# Mutations in a Minibinder Against an ECF-Subfamily Sigma-70 Factor

The target is an RNA polymerase sigma-70 factor of the ECF subfamily from Microbacteriaceae; the sequence may be one domain of it.

Target sequence: MSFTVNSDARPIRAGLALLWDRFWDWLARPMHYSAVHEFRVASESGDPVSLAALLDPAVAVVVDAGEESDSSIRVVGGVGDAVALLVHGMAPRPGLVIEERSVNGQAGLMLNHGDEASAAITIDFTGHLISAVWIRLRAQRLRHWNHV

Starting design, a 90-residue minibinder and the first incumbent: ELPIDVEIKRDGDKLIVTIDGTVIVIPAEGDFESPIVVNIDEDNNTIKVVKMVIDKTSPNSGTIILLVRVTDKETGESRHEVYKSPYKLN

The predicted pose of the binder on its target:
């Protein structure tokens, strides 16, 4: 969902714009949840062709390890590098459970280890394709994302 | 590094975030994460800010993070960069 700066329109026009944005968000929600489901399945399977088909050519994958410095944030761009990172990071591991959840108001994934949320993933779209995957790491046991 | 001017001000229950002259109004409370569109035309590059993340540490401080796509005007080649900066409101 893109964020747009308000126009100079007065309350009546601003109200119409709000209704239009809410309508499109409502209409697009089922597609985004379905796309997130396909993303999870493709990533877990390790099938690079299926995963690549979901990604915009200008896709970015961001890994934020939650450390104090900006060196804790890693970004890779482009389908090939994104697929490699995602297959590595989403590979099944003992104790790791991936749930499809609303994250920051949008369709996303929660990675859990035991009862503890270990990562949150949000996904942005350009049309039908995934244009950004934002991964917030919360625990040491997800360090494999940092070693690809 | 690329020069991207960012200003953050609080106006009541809103944060007014200005990125290179483009104004984005968001709630003052809570973390923020959303795709945005800010286009910045530099001499040698086209710069597109495609996502903004704000992680709050207190009501008046936090971290702003921008995901940026940079396209070289001569070659047409693109890359992504992430900019992260703390902020503190007075």

All structures and binding outcomes below are computed by a structure prediction model; none has been measured in an assay.

## Val23→Glu + Val37→Met + Val82→Trp

Val23 (strand 3) and Val37 (loop) have no steady target contact. Val82, in strand 8, packs against the target's Val62, Ile73 and Val75. Consider this triple mutation, which is predicted to worsen binding markedly; the incumbent stays. The model settles on no reliable pose, so the new contacts cannot be read. One plausible factor is that Trp82 is too bulky for the small aliphatic patch that Val82 covers.

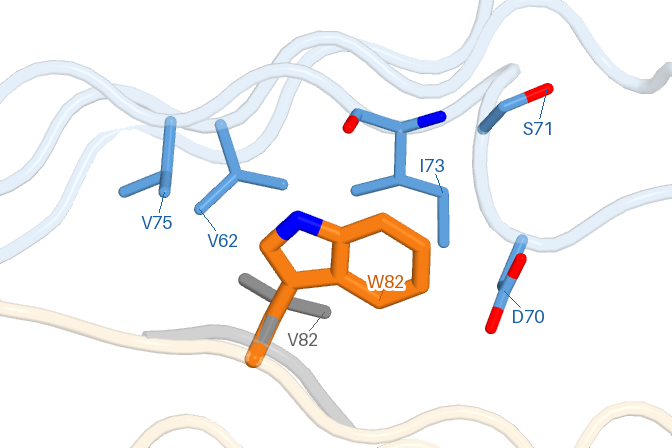
Val82→Trp, laid onto the earlier design's pose, with the old side chain gray, the new one orange and target residues including Val62, Ile73 and Val75 blue. These views use one predicted model apiece and draw its polar contacts as dashes; the description keeps to bonds found in a majority of the models.

## Phe32→Leu + Glu33→Asp + Leu67→Ala

Phe32 makes no steady target contact. Its strand 4 neighbour Glu33 hydrogen-bonds to the target's Asn104 and Thr122 and forms a salt bridge with Arg136. Leu67, in strand 7, packs on target Ala60, Val62 and Trp134. In silico, the variant's affinity declines sharply relative to the incumbent, which is retained. No dependable pose emerges. Asp33 keeps the charge on a shorter side chain and Ala67 offers less nonpolar surface, so either could plausibly contribute.

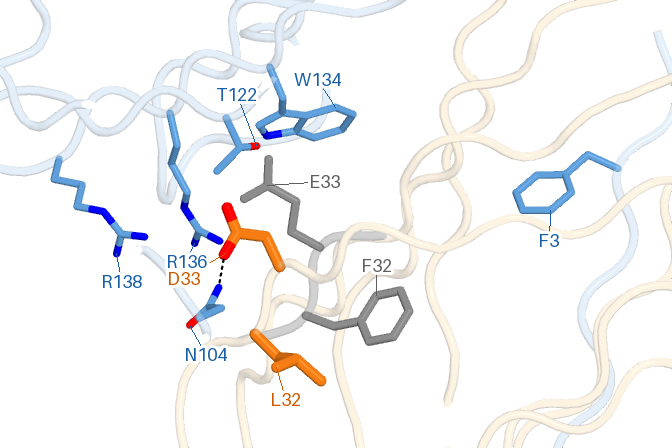
Glu33→Asp and Phe32→Leu, with target residues including Asn104, Thr122 and Arg136.

## Ile26→Val + Lys51→His + His80→Val

Ile26 (strand 3) touches nothing steadily. Lys51, in strand 6, packs on the target's Asp124 and Trp134, with a hydrogen bond to Thr122 and a salt bridge to Asp124. His80, in strand 8, packs on target Ala60 and hydrogen-bonds to the backbone of Ala58. Under this variant, interaction with the target is predicted to be strongly disfavoured, and the incumbent is unchanged. The pose shifts: His51 hydrogen-bonds to Asp124 but loses Thr122, Val80 only grazes Ala60, and binder Glu33 loses its salt bridge with target Arg136. Valine's side chain cannot hydrogen-bond, which probably explains the lost link to Ala58.

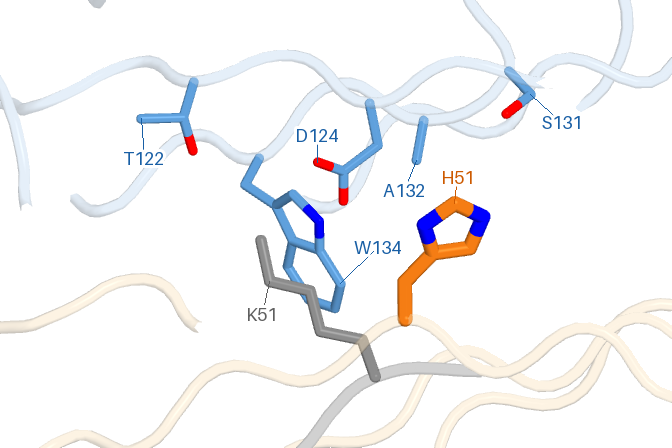
Lys51→His, with target residues including Thr122, Asp124 and Trp134.

## Phe32→Gly + Lys51→Leu + Lys84→Tyr

Phe32 again starts without a steady contact, and Lys51 holds the Thr122 and Asp124 interactions described above. Lys84, in strand 8, packs on the target's Ile73. The triple mutation was evaluated for its effect on binding to the target, and the predicted call is strongly unfavourable; the incumbent stands. No trustworthy pose is available to show new contacts. Uncharged Leu51 cannot form a salt bridge with Asp124, a likely part of the loss, though the three mutations are not separated.

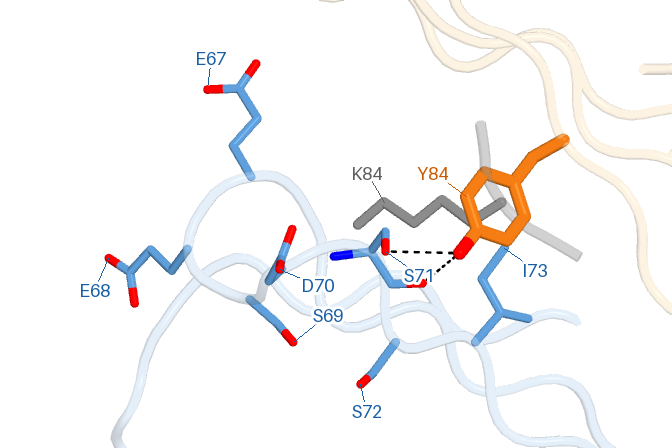
Lys84→Tyr, with target residues including Glu67, Asp70 and Ile73.

## Leu2→Ile + Glu33→Lys + Ile65→Lys

Leu2 sits in a loop without steady contact. Glu33 pairs with the target's Arg136 and hydrogen-bonds to Asn104 and Thr122. Ile65, in strand 7, packs on target Ile73 and Trp134. Consider this combination, which is predicted to improve binding; it becomes the incumbent, and all three mutations carry forward.

Lys65 keeps the packing on Ile73 and Trp134 and adds salt bridges with the target's Asp64 and Glu67, although it also lies near like-charged Arg136. Lys33 packs on Thr122 and Trp134 but gives up the polar contacts of Glu33. Ile2 now touches target Met1. The new charge pairs at position 65 are the likeliest source of the gain, but the mutations were not tested singly.

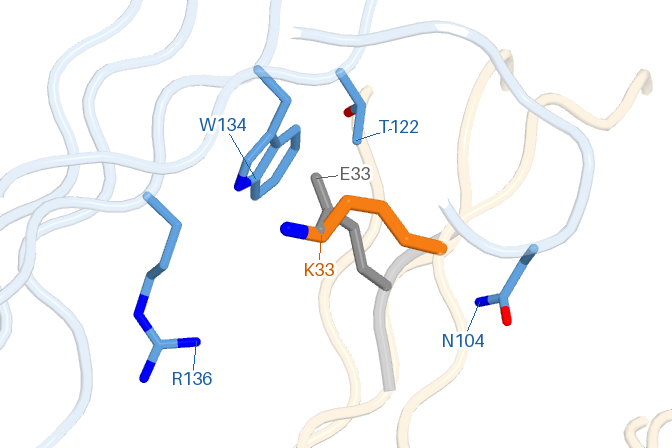
Glu33→Lys, with the target's Asn104, Thr122, Trp134 and Arg136.

## Ile4→Val + Ile64→Lys + Arg69→Trp

Ile4, in strand 1, makes backbone hydrogen bonds with the target's Ser2 and Thr4. In strand 7, Ile64 lies lightly against target Phe3 and Val5, and Arg69 brushes Ala58. In silico, affinity falls far below that of the running best, so none of these mutations is kept. The predicted pose is too uncertain to assign contacts. Lys64 would place a charge near nonpolar Phe3 and Val5, a possible penalty.

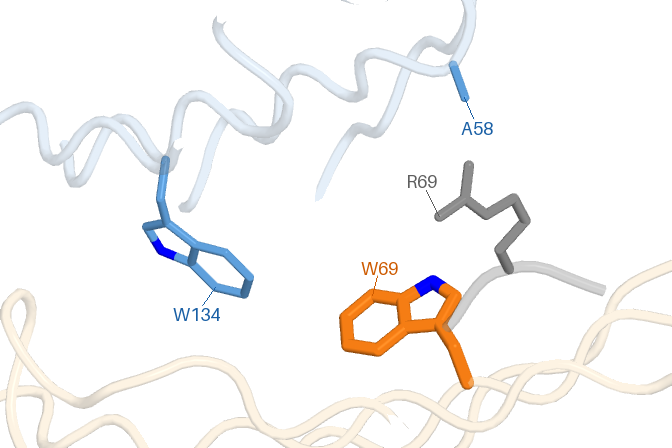
Arg69→Trp, laid onto the earlier design's pose, with the target's Ala58 and Trp134.

## Lys33→Gln + Leu66→Tyr + Leu67→Phe

Lys33 packs on the target's Thr122 and Trp134. In strand 7, Leu66 packs on target Phe3, while Leu67 packs on Ala60 and Val62. Under this variant, interaction with the target is predicted to be heavily disfavoured; the incumbent remains. Its contacts cannot be read with confidence. Both strand 7 mutations bring in larger aromatic side chains, which may be hard to accommodate.

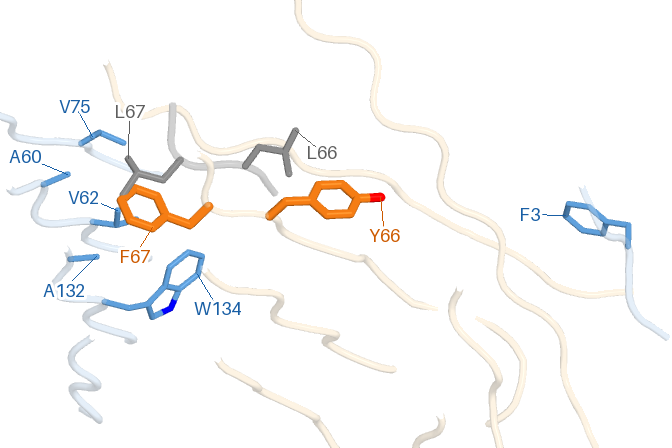
Leu67→Phe and Leu66→Tyr, with target residues including Phe3, Ala60 and Val62.

## Lys9→Arg + Asp31→Tyr + Leu66→Ile

Lys9, in strand 1, packs on the target's Ala9; Asp31, in a loop, grazes Asn104; Leu66 packs on Phe3. The triple mutation was evaluated for its effect on binding to the target, and the predicted call is strongly unfavourable, leaving the incumbent in place. The binder adopts a different pose in which none of the three new residues has a steady target contact. The changes are not separated, and the contacts do not show which one drives the move.

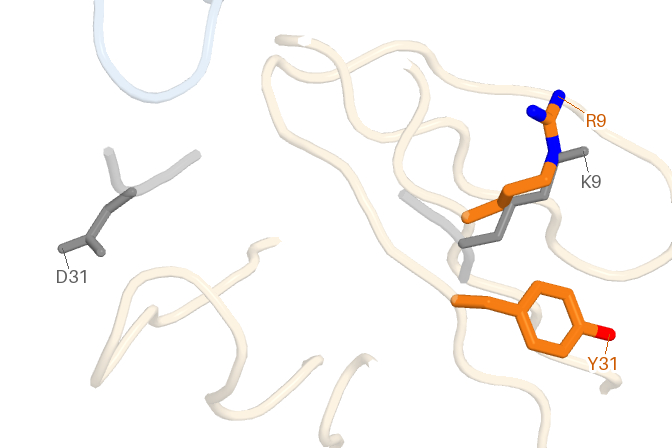
Lys9→Arg and Asp31→Tyr, with the old binder laid onto the new pose and no target residue close enough to be drawn.

## Glu1→Tyr + Val23→Trp + Lys65→Tyr

Glu1 (loop) packs on the target's Met1 and Val23 on Ile12. Lys65 holds salt bridges with target Asp64 and Glu67 while packing on Ile73 and Trp134. Consider this variant, which is predicted to worsen binding; the incumbent is kept. Tyr65 retains the packing on Ile73 and Trp134 but, being uncharged, loses both salt bridges, a likely cost. Tyr1 has no steady contact, and Trp23 moves to target Pro11. The shifted pose gives binder Asp31 hydrogen bonds to target Tyr33 and Ser102, yet binder Pro35 loses Asp124.

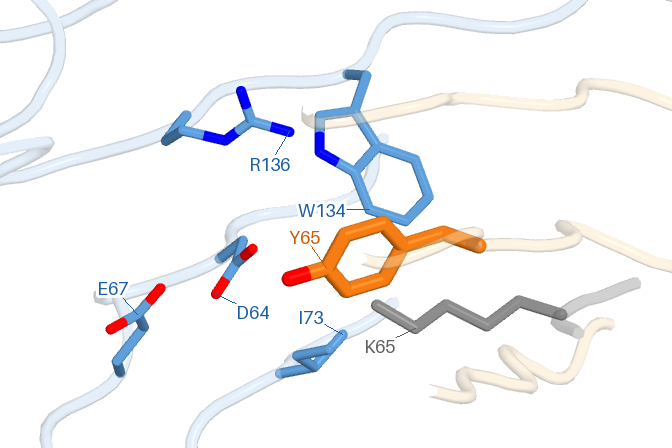
Lys65→Tyr, with target residues including Asp64, Glu67, Ile73 and Trp134.

## Lys65→Thr + His80→Tyr + Val82→Leu

Lys65 supplies the charge pairs with Asp64 and Glu67. His80 hydrogen-bonds to the target's Ala58 backbone and packs on Ala60, and Val82 packs on Val62, Ile73, Val75 and Trp134. In silico, the variant's affinity drops well below the incumbent's, and the incumbent is retained. There is no reliable pose to compare. Thr65 is uncharged and so cannot replace Lys65's salt bridges, but the other two mutations may also matter.

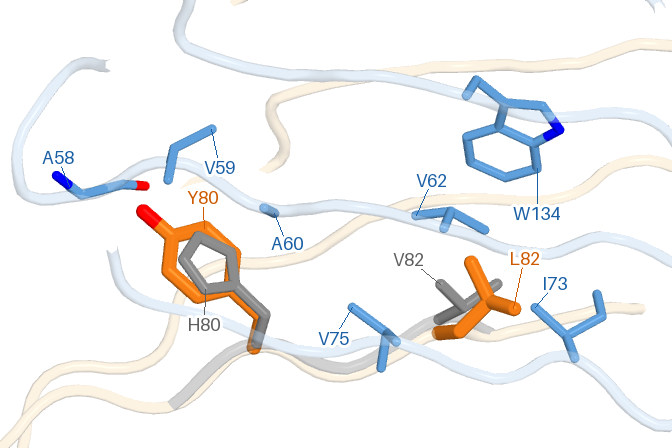
His80→Tyr and Val82→Leu, laid onto the earlier design's pose, with target residues including Ala58, Ala60, Val62 and Ile73.

## Ile2→Leu + Lys9→Glu + Lys65→Thr

Ile2 packs on the target's Met1, Lys9 on Ala9, and Lys65 pairs with Asp64 and Glu67. Under this variant, interaction with the target is predicted to be strongly disfavoured, so the incumbent does not change. New contacts remain unresolved. Losing the positive charge at position 65 is again a reasonable suspect, without being isolated from the charge reversal at position 9.

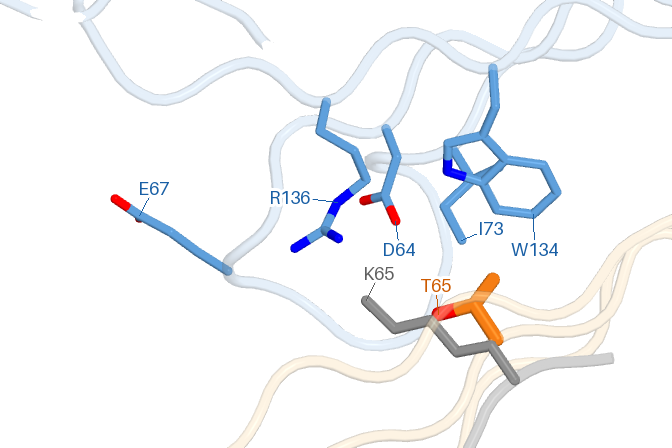
Lys65→Thr in the variant with Ile2→Leu and Lys9→Glu, with target residues including Asp64, Glu67 and Trp134.

## Ile2→Leu + Val25→Thr + Lys65→Thr

Val25, in strand 3, packs on the target's Ala14; Ile2 and Lys65 have the contacts just described. This combination was evaluated for its effect on binding to the target, and the predicted call is strongly unfavourable. The incumbent holds. The model offers no confident placement. The loss of charge at position 65 fits the result, while Leu2 is a conservative change and Thr25 a more polar one.

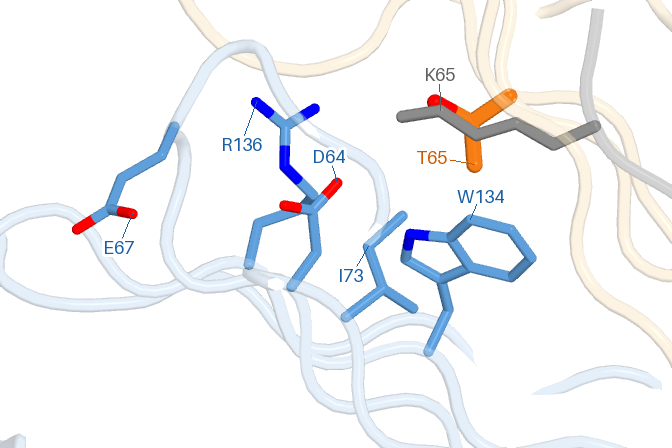
Lys65→Thr in the variant with Ile2→Leu and Val25→Thr, with target residues including Asp64, Glu67 and Trp134.

## Lys65→Ser + Leu67→Tyr + Tyr83→Val

Lys65 anchors to Asp64 and Glu67, Leu67 packs on the target's Ala60 and Val62, and Tyr83, in strand 8, packs on Met1 and Phe3. Consider this variant, which is predicted to worsen binding by a wide margin; the incumbent stays. The pose is too uncertain to interpret. Ser65 is short and uncharged, so it would lose both the salt bridges and much of the packing, though Tyr67 and Val83 also alter contact residues.

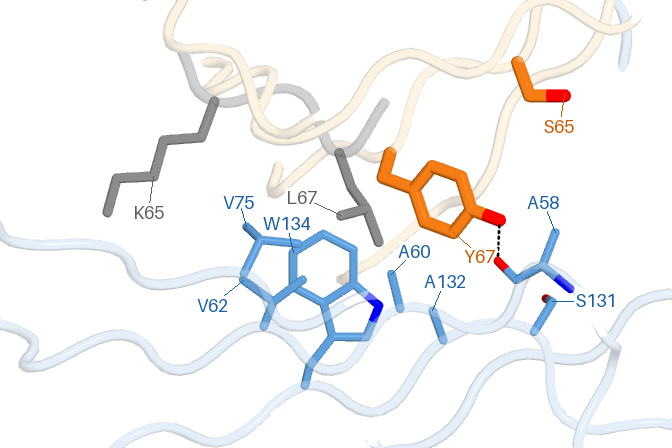
Leu67→Tyr and Lys65→Ser, with target residues including Ala60, Val62 and Trp134.

## Glu7→Arg + Lys51→His + Glu81→Tyr

Glu7 (strand 1) packs on the target's Asn6, and Glu81 (strand 8) grazes Met1 and Val75. Lys51 packs on Asp124 and Trp134 and forms a salt bridge with Asp124. In silico, affinity declines steeply relative to the incumbent, which is unchanged. His51 keeps the packing and hydrogen-bonds to Asp124, but Arg7 and Tyr81 make no steady contact. Binder Thr63 also loses its hydrogen bond to target Glu67. Weaker charge pairing by His51 may contribute.

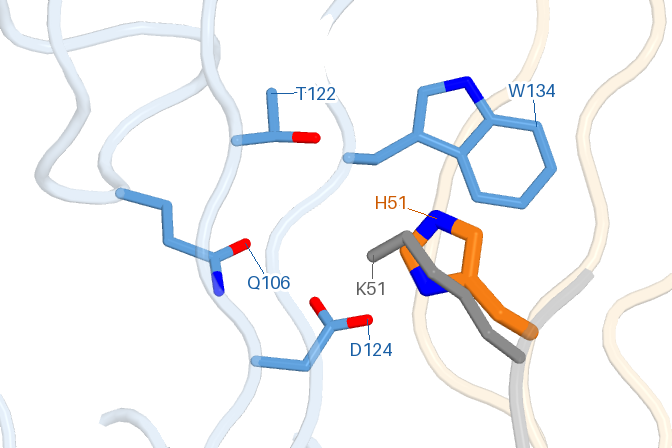
Lys51→His, with the target's Gln106, Thr122, Asp124 and Trp134.

## Lys9→Ser + Lys33→Glu + Lys84→Arg

Lys9 packs on the target's Ala9, Lys33 on Thr122 and Trp134, and Lys84 lies loosely near Phe3, Ser71 and Ile73. Under this variant, interaction with the target is predicted to be favoured. It becomes the incumbent, carrying all three mutations forward.

Glu33 regains its hydrogen bonds to Asn104 and Thr122 and its salt bridge with Arg136. Arg84 packs on Ile73, while Ser9 has no steady contact. Lys65 is no longer close to Arg136. Opposite charge facing Arg136 is the likeliest benefit, although the three mutations arrive together.

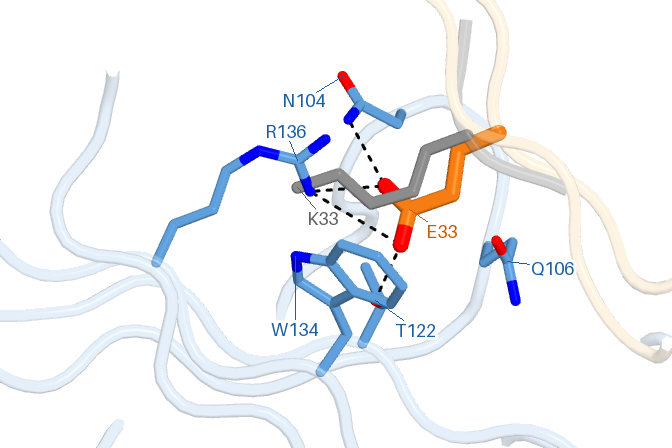
Lys33→Glu, with target residues including Asn104, Thr122 and Arg136.

## Ile2→Leu + Val25→Thr + Arg84→Lys

Ile2 now lacks steady contact, Val25 packs on the target's Ala14, and Arg84 packs on Ile73. The variant was evaluated for its effect on binding to the target, and the predicted call is neutral; the incumbent is retained. Thr25 still packs on Ala14 and Lys84 on Ile73, while Leu2 remains free of contact. Similar size at each position, and the same charge at 84, plausibly explain the tolerance. It also strengthens the suspicion against Lys65→Thr in the earlier variant that shared Leu2 and Thr25, though the incumbent differed.

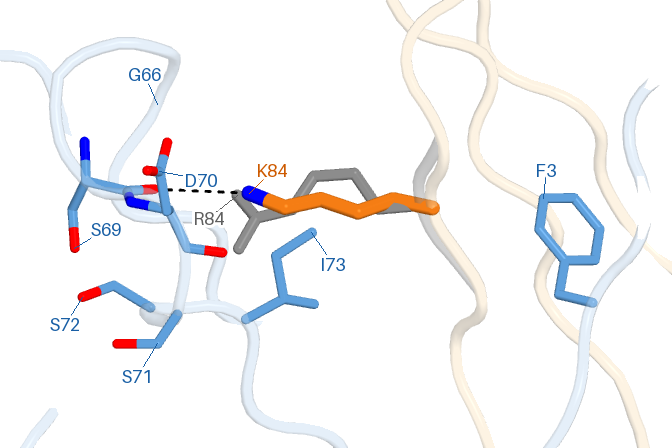
Arg84→Lys, with target residues including Phe3, Asp70 and Ile73.

## Leu67→Ala + Leu89→Lys + Asn90→Glu

Leu67 packs on the target's Ala60 and Val62; Leu89 and Asn90, in the C-terminal loop, have no steady contact. Consider this variant, which is predicted to worsen binding greatly, so the incumbent stays. Ala67 loses Ala60 and Val62 and only skims Trp134. Lys89 packs on target Ser7, Glu90 remains free, and Arg84 loses Ile73. The smaller nonpolar surface of Ala67 is the likeliest reason.

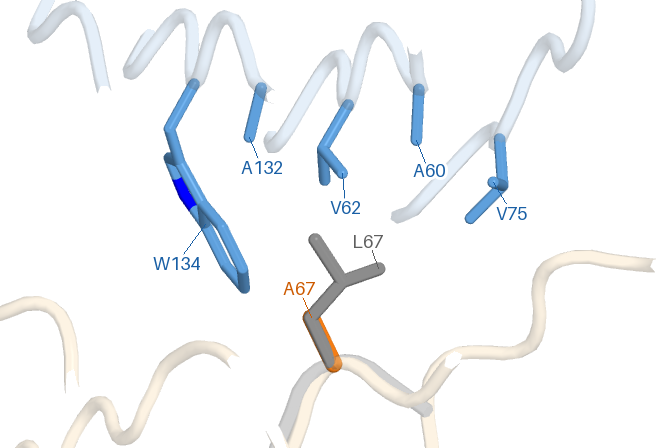
Leu67→Ala, with target residues including Ala60, Val62 and Trp134.

## Glu1→Thr + Pro27→His + Leu66→Tyr

None of Glu1 (loop), Pro27 (strand 3) and Leu66 (strand 7) has a steady target contact in the incumbent. In silico, the variant's affinity falls far below the running best, which is kept. The new residues make no steady contact either, but the pose shifts: binder Glu33 loses its hydrogen bonds to Asn104 and Thr122, while Arg84 gains a salt bridge with target Asp70. The loss of Glu33's polar contacts fits the decline; which mutation causes the shift is unclear.

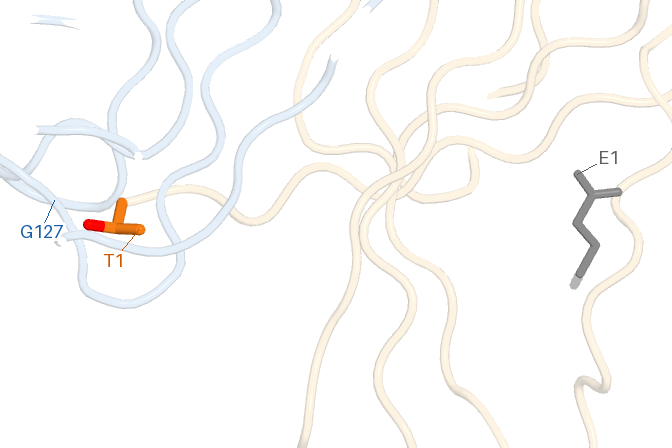
Glu1→Thr, with the old binder laid onto the new pose and the target's Gly127.

## Final design

The overall best is the Lys9→Ser + Lys33→Glu + Lys84→Arg design. Relative to the start it carries Leu2→Ile, Lys9→Ser, Ile65→Lys and Lys84→Arg, with Glu33 restored, and it is predicted to bind better.

Final sequence: EIPIDVEISRDGDKLIVTIDGTVIVIPAEGDFESPIVVNIDEDNNTIKVVKMVIDKTSPNSGTIKLLVRVTDKETGESRHEVYRSPYKLN

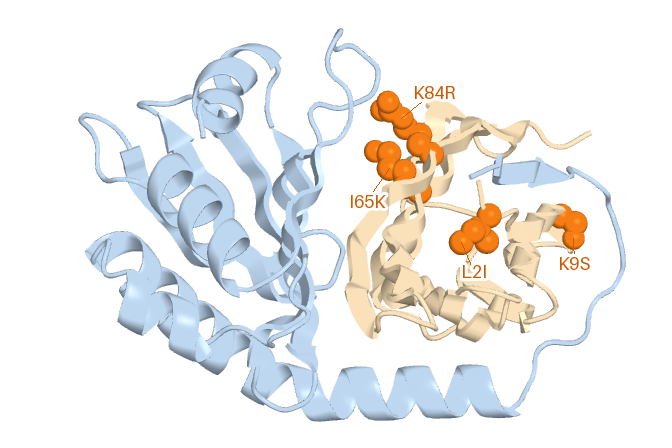
The whole final complex, with the target pale blue, the binder pale orange and the side chains that differ from the start shown as orange spheres.

## What this target wants from a binder

The predictions favor a strand-rich surface that combines matched charges with compact nonpolar packing. At position 65, they favor lysine, which reaches the target's Asp64 while packing on Ile73 and Trp134. Every variant replacing it with Tyr, Thr or Ser is predicted to do worse, always alongside other mutations.

Position 33 suits glutamate, which meets Asn104, Thr122 and Arg136. Lysine there also appeared in an improved design, so glutamate is preferred rather than proven essential; Asp and Gln appear only in poorer variants. Position 51 favors lysine facing Asp124, since variants with His or Leu fare much worse.

The nonpolar patch around Ala60, Val62, Ile73 and Val75 favors Leu67 and Val82. Ala, Phe and Tyr at 67, and Trp and Leu at 82, all occur in strongly disfavoured variants, so both trimming and enlarging look risky. His80 is best kept for its link to the Ala58 backbone. At position 84, Arg and Lys appear interchangeable, while Tyr appears only in a much poorer variant.

Contact alone is an incomplete guide: mutations at positions with little or no contact, such as 66, accompany large predicted losses. The safest course is to preserve the charged anchors and the compact patch, avoid bulky aromatics there, and test mutations singly where credit remains shared.